# Substitutions in a minibinder against a Nocardioides protein

A proline, in the loop just beyond a helix, marked one edge of a largely helical site on the target, a thiamine-binding protein domain-containing protein from Nocardioides.

Target sequence: MIVAMSISPGTADETGSVSEAVAAAVRVVKESGLPYELNSMFTNIEGEWDEVMAVVKQAVDVVTAVSPRVGLVLKADIRPGWDGQLTAKVERVERLLEG

Starting minibinder, 80 residues: QSIPELVDKLTSAIIAFIRDGSSENRIDAIYLLGLLKSAANKGELRRAVREVRRRIEAYAKDKNNPNLQFFLTPLRRLAQ

In silico complex, binder last:
Amino acid sequence: MIVAMSISPGTADETGSVSEAVAAAVRVVKESGLPYELNSMFTNIEGEWDEVMAVVKQAVDVVTAVSPRVGLVLKADIRPGWDGQLTAKVERVERLLEG
Amino acid sequence: QSIPELVDKLTSAIIAFIRDGSSENRIDAIYLLGLLKSAANKGELRRAVREVRRRIEAYAKDKNNPNLQFFLTPLRRLAQ
């Protein structure tokens, strides 16, 4: 399946800005090892249902550790047996994040 | 020393690292703090502590990191 995830922290306190909280959530996705892609509106994650949803939960939990309120939008495209659709885009995004 | 006490010491060290660090260090510290605070049970907490330890040890290999000592004492206690 592919999930498009958008996380919106309500506020960030003394531990960091809203943008830094979002970046920490994206790090959860990167550290998961699942194929992922960033765009201007969403973080796209490819994997099995339980793997993807565990990563989404952890990304939300990272933000709730520093923000009292979090908005979450998810869209899922569920196609049993399909994989590898994001790999080329993920490699490009990872180069940009390293630079 | 109990697991909650070690988590508290590590949390305090991460918060100090946030205040003294670059934007990149703050992003990493928010991530690490989130792993510790999001654990729902003892098993998740132990895994979160191991991951935080692993990440801080990776920073410790960077000879240019001036905040290395903040993490070393808690890490040695958690390695048992």

All structures and outcomes here were computed by a predictive model, and none was measured in an experiment. Each mutant was compared with its parent, the best design up to that point, and every substitution was in the binder.

## R19K, S23R, L35Q and K42E

The first mutant changed Arg19 in binder helix 1, Ser23 and Leu35 in helix 2, and Lys42 in helix 3. Their contacts were unknown, because the starting design could not be placed reliably on the target. Predicted affinity was about the same, and the parent stayed. The mutant's placement was also uncertain.

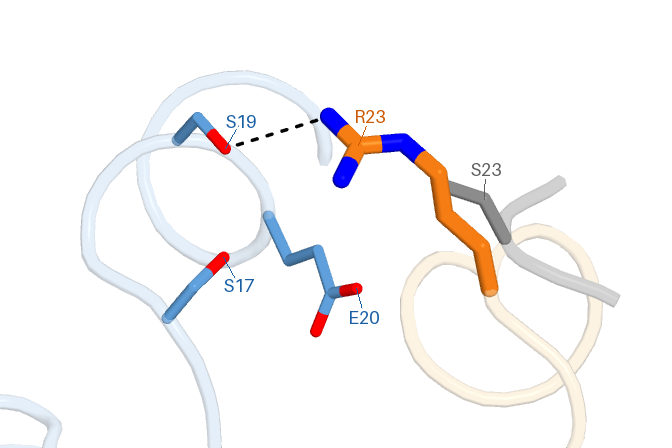
S23R is shown near target Ser17, Ser19 and Glu20, with the old side chain gray, the new one orange and target residues blue. Only one of the repeated predictions is pictured each time, with dashes for its possible hydrogen bonds; the text counts only contacts that most of the models share.

## T73K

Lysine replaced Thr73 in binder helix 4, which likewise had no assignable partners. Predicted affinity hardly moved, and the substitution was dropped. The added positive charge left the binder without a dependable position.

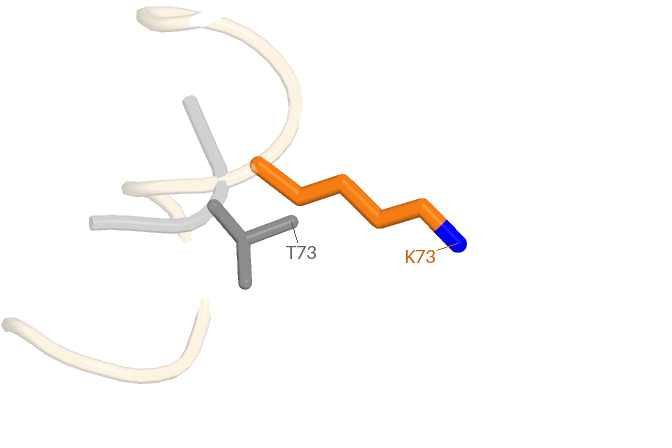
T73K is shown with no target residue near enough to draw.

## I30A

Ile30, in helix 2 of the still unplaced binder, was shortened to alanine. Predicted affinity was far higher, and this mutant became the parent. The binder now settled on the target, with Ala30 just grazing target Ala24, Val62 and Val66. Such light contact suggested that the smaller side chain helped by letting this version of the binder seat itself.

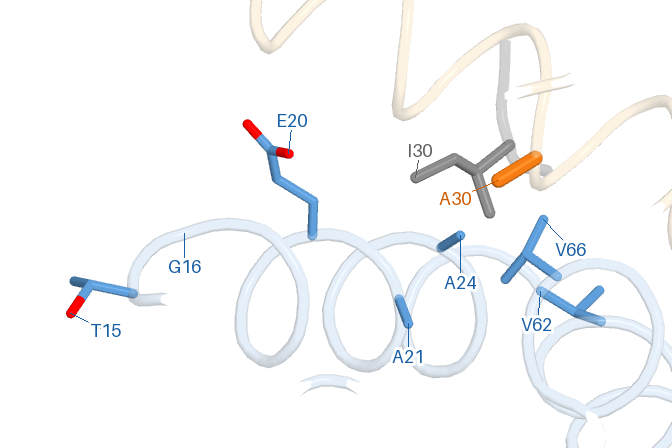
I30A is shown among target residues including Ala24, Val62 and Val66.

## K61P

Proline replaced Lys61, a binder loop residue with no consistent target contact. The mutant had far lower predicted affinity and was discarded. It no longer docked reliably, which direct contacts did not explain. Proline restricts the backbone and may have distorted the loop leading to helix 4.

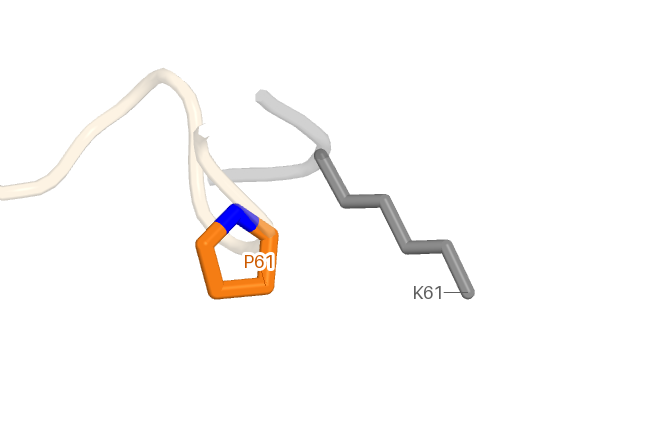
K61P is overlaid on the parent's pose, with no target residue close enough to draw.

## K37V

Valine replaced Lys37 in binder helix 2. The lysine had rested against target Asp61 and Ala65, forming a salt bridge with that aspartate and a hydrogen bond to target Thr64. Predicted affinity was lower, so the parent was kept. Val37 still met target Asp61 and Ala65, but the polar bonds were gone, and binder Leu78 lost its contact with target Ala65. These losses probably accounted for the cost in this parent.

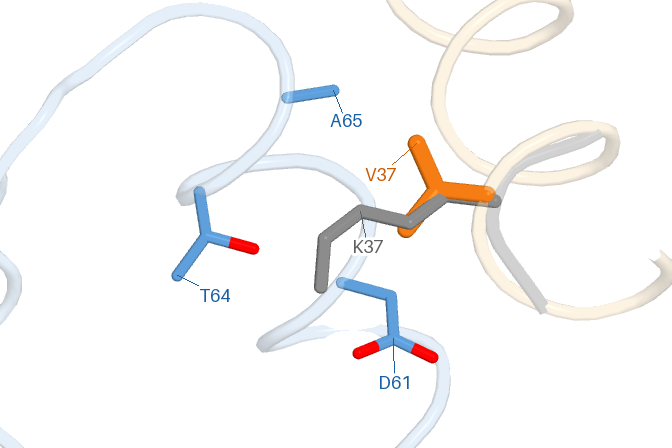
K37V is shown beside target Asp61, Thr64 and Ala65.

## R26K, K37V, N65D and P74A

K37V was tried again with three other substitutions. In binder helix 2, Arg26 and Lys37 had formed salt bridges with target Glu20 and Asp61, respectively. The binder's loop residue Asn65 had no regular partner, while its Pro74, in helix 4, lay against target Val66. Predicted affinity was higher, and all four substitutions were carried forward.

Lys26 and Val37 touched the same two acidic target residues without salt bridges, and binder Asp65 made no lasting contact. Binder Ala74 only brushed target Ala65 and Val66, while binder Phe70 gained contact with that valine. Removing a proline may have let helix 4 sit better, but no single substitution could be credited. K37V, unfavorable alone, may simply have been carried along.

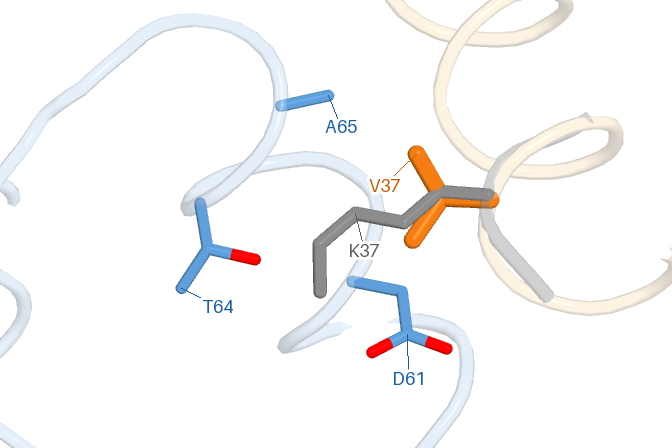
K37V, one of the four substitutions, is shown with target Asp61, Thr64 and Ala65.

## A74L

Binder Ala74, in faint contact with target Ala65 and Val66, was enlarged to leucine. Predicted affinity came out far lower, and alanine stayed. Leu74 pressed on target Val66, and binder Lys26 gained a salt bridge with target Glu20, but binder Phe70 lost its hold on the valine. A side chain longer than alanine or proline probably propped helix 4 away from the surface.

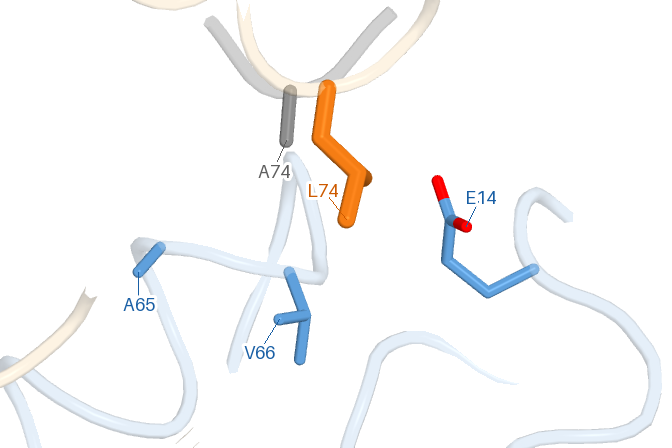
A74L is shown near target Glu14, Ala65 and Val66.

## R77V

Valine replaced Arg77 in binder helix 4, which had leaned on target Pro68 and hydrogen-bonded to the backbone of target Thr64 and Ala65. The result was a far lower predicted affinity, and the parent stood. No reliable complex remained. Arginine can reach the free carbonyls at the end of a helix, a role that short, nonpolar valine presumably could not fill.

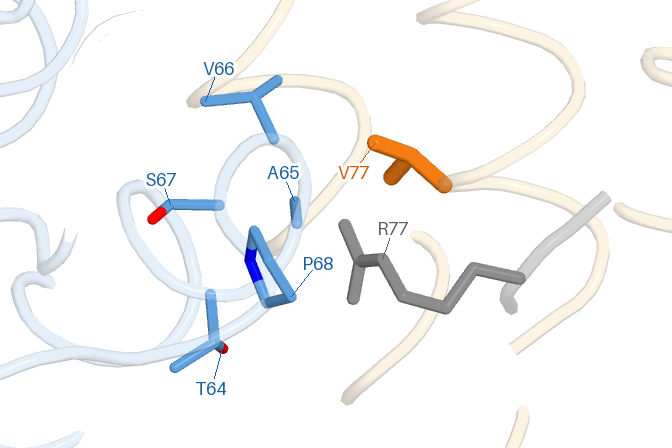
R77V is overlaid on the parent's pose beside target Thr64 through Pro68.

## A30I

Binder Ala30, which only skimmed target Ala24, Val62 and Val66, was returned to isoleucine. Predicted affinity was higher, making this the new parent. Ile30 nestled against target Glu20, Ala21, Ala24 and Val66. Binder Lys26 also gained a hydrogen bond to target Ser17, and binder Ala74 closed onto target Val66.

The preference at position 30 had therefore reversed. The four intervening substitutions had probably altered the fit so that isoleucine could now fill hydrophobic space usefully.

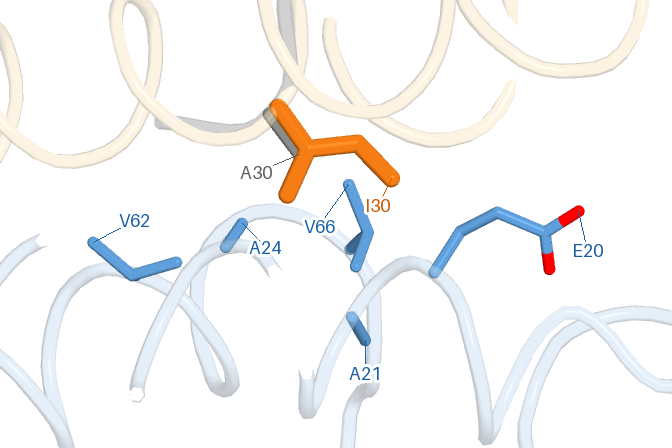
A30I is shown among target Glu20, Ala21, Ala24, Val62 and Val66.

## S23Q

Ser23 in binder helix 2, hydrogen-bonded to target Glu20, became glutamine. Predicted affinity was essentially unchanged, and serine was retained. Gln23 kept the bond and added contact with the same glutamate, suggesting that a short polar side chain already sufficed.

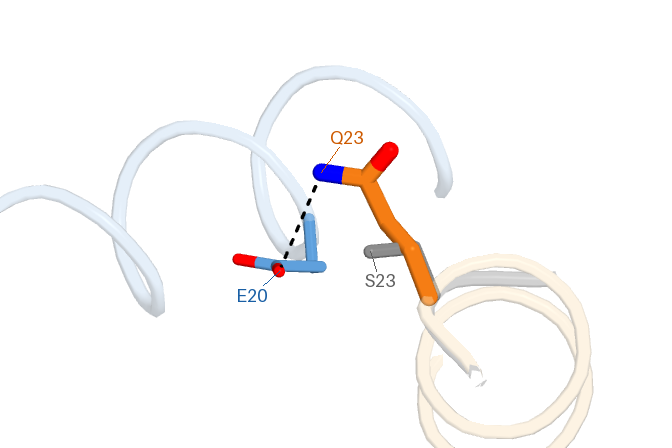
S23Q is shown next to target Glu20.

## N25R

Arginine replaced Asn25, a residue of binder helix 2 with no persistent target partner. This made little difference to predicted affinity and was not kept. Arg25 found no steady partner either, probably because the position faced away from the interface.

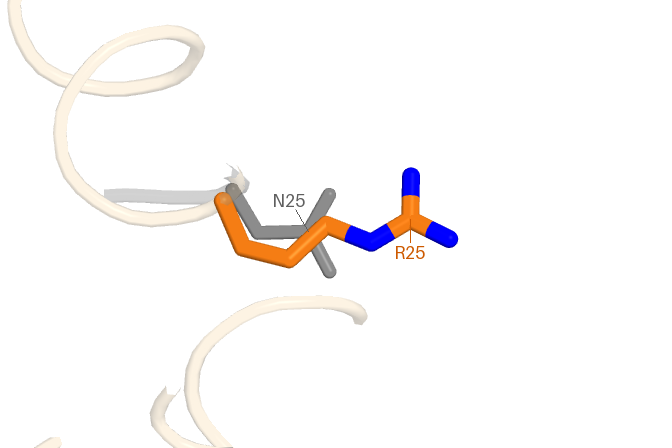
N25R is shown with no target residue within drawing distance.

## R77L

Binder Arg77, which in this parent rested on target Pro68, was changed to leucine. Predicted affinity was far lower, so arginine stayed. As with valine, the binder lost its defined placement. Arginine's length and charged tip seemed important, although its earlier backbone hydrogen bonds were not seen in this parent.

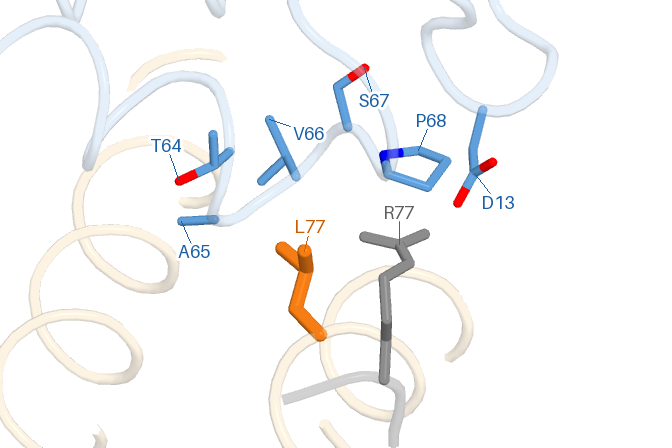
R77L is overlaid on the parent's pose near target Asp13 and Thr64 through Pro68.

## D28W, F70A, A74M and L78P

Asp28 in binder helix 2 had formed a salt bridge with target Arg27. In binder helix 4, Phe70 had touched target Ser17 and Val66, Ala74 that same valine, and Leu78 target Ala65. Replacing all four gave a far lower predicted affinity, and none was kept. The mutant could not be docked with confidence. The lost charge pair, the missing aromatic ring, crowding at position 74 and a proline within a helix were all plausible causes, but could not be separated.

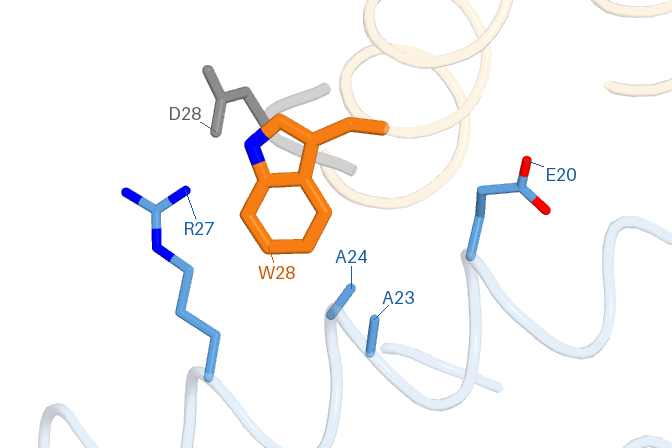
D28W is overlaid on the parent's pose near target Glu20, Ala23, Ala24 and Arg27.

## S38H

Histidine replaced Ser38 in binder helix 2, a hydrogen-bond partner of target Asp61. Predicted affinity held about level, leaving the parent in place. His38 preserved the bond and lay against target Gln58 and Asp61, but the extra contact apparently added little.

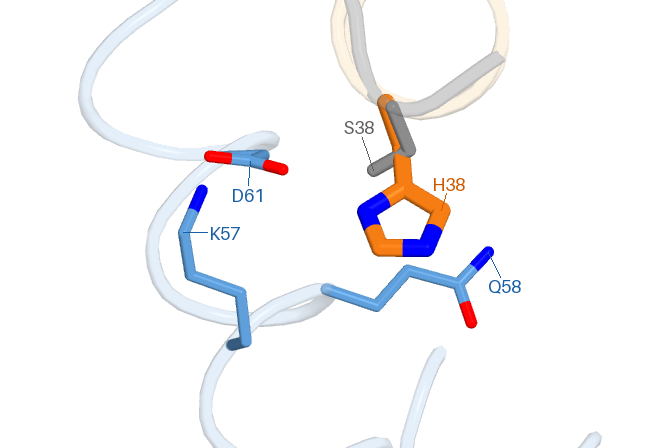
S38H is shown beside target Lys57, Gln58 and Asp61.

## S38Y

The same serine, bonded to target Asp61, was next changed to tyrosine. Again predicted affinity was similar, and serine stayed. Tyr38 spread over target Lys57, Gln58 and Asp61 without the hydrogen bond. The position probably sat at a tolerant rim, with room for a ring.

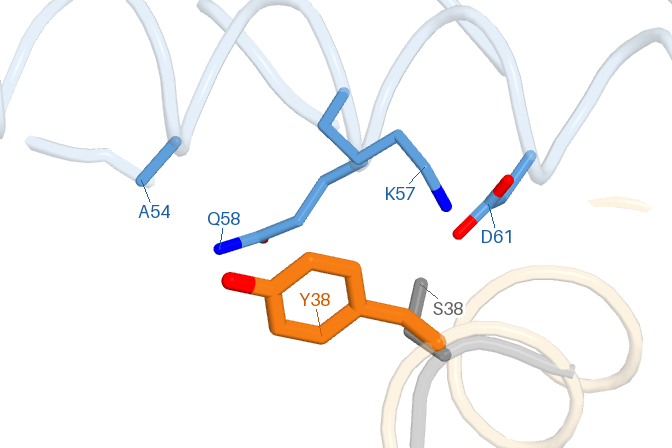
S38Y is shown with target Ala54, Lys57, Gln58 and Asp61.

## S23N, I27W, S38R and A74M

Binder Ser23 and Ser38 had hydrogen-bonded to target Glu20 and Asp61, respectively. Ile27, in binder helix 2, had covered target Glu20, Ala23 and Ala24, and binder Ala74 had met target Val66. With all four replaced, predicted affinity was far lower, and the parent was retained. No dependable arrangement emerged. Since positions 23 and 38 had tolerated other residues, bulk at 27 or 74 was the likelier cause, though neither substitution was tested alone.

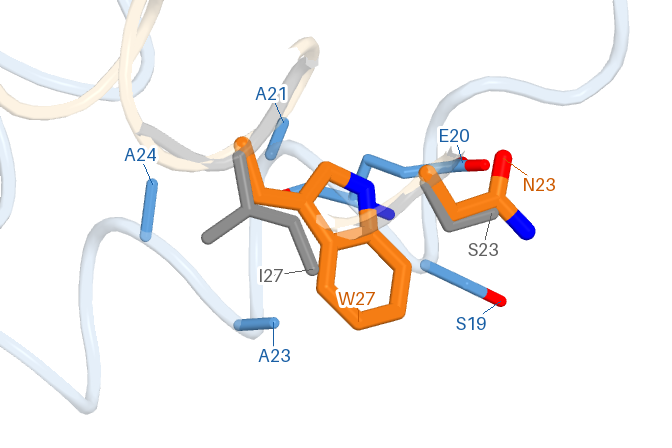
I27W and S23N are overlaid on the parent's pose near target Ser19, Glu20, Ala21, Ala23 and Ala24.

## R26K, K37V, N65D and P74A with Ile30

The best design overall was the A30I mutant, which differed from the start by R26K, K37V, N65D and P74A. It had a confidently modelled interface and far higher predicted affinity than the starting design.

Final sequence: QSIPELVDKLTSAIIAFIRDGSSENKIDAIYLLGLLVSAANKGELRRAVREVRRRIEAYAKDKNDPNLQFFLTALRRLAQ

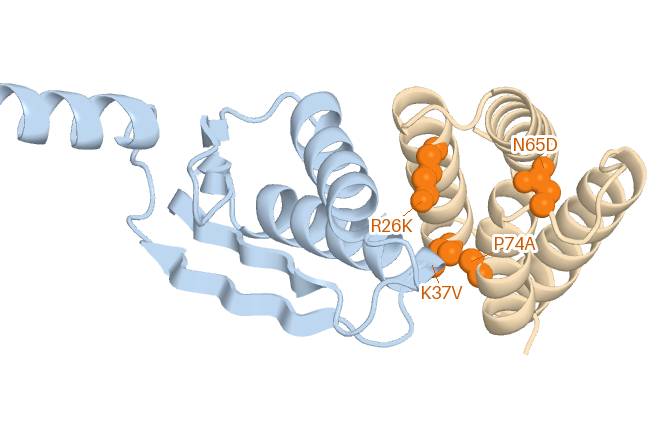
The whole final complex is shown with the target pale blue, the binder pale orange and side chains that differ from the start as orange spheres.

## What the target wanted from a binder

The predictions favored nonpolar side chains on binder helices 2 and 4 covering target Ala24, Ala65 and Val66. Binder Ile27, Ile30, Leu33, Val37, Phe70 and Leu78 supplied them, although the best size at position 30 depended on context and Val37 was unfavorable when introduced alone. The clearest preferences were for a small residue at binder position 74 and for arginine at 77, beside target Pro68.

Around this patch, binder Ser23 and Lys26 hydrogen-bonded to target Glu20 and Ser17, while binder Asp28 and Tyr31 engaged target Arg27. Larger residues introduced singly at binder positions 23, 25 and 38 brought no predicted gain. The predictions disfavored bulk at 74, aliphatic replacements at 77 and proline in the binder's loop at 61.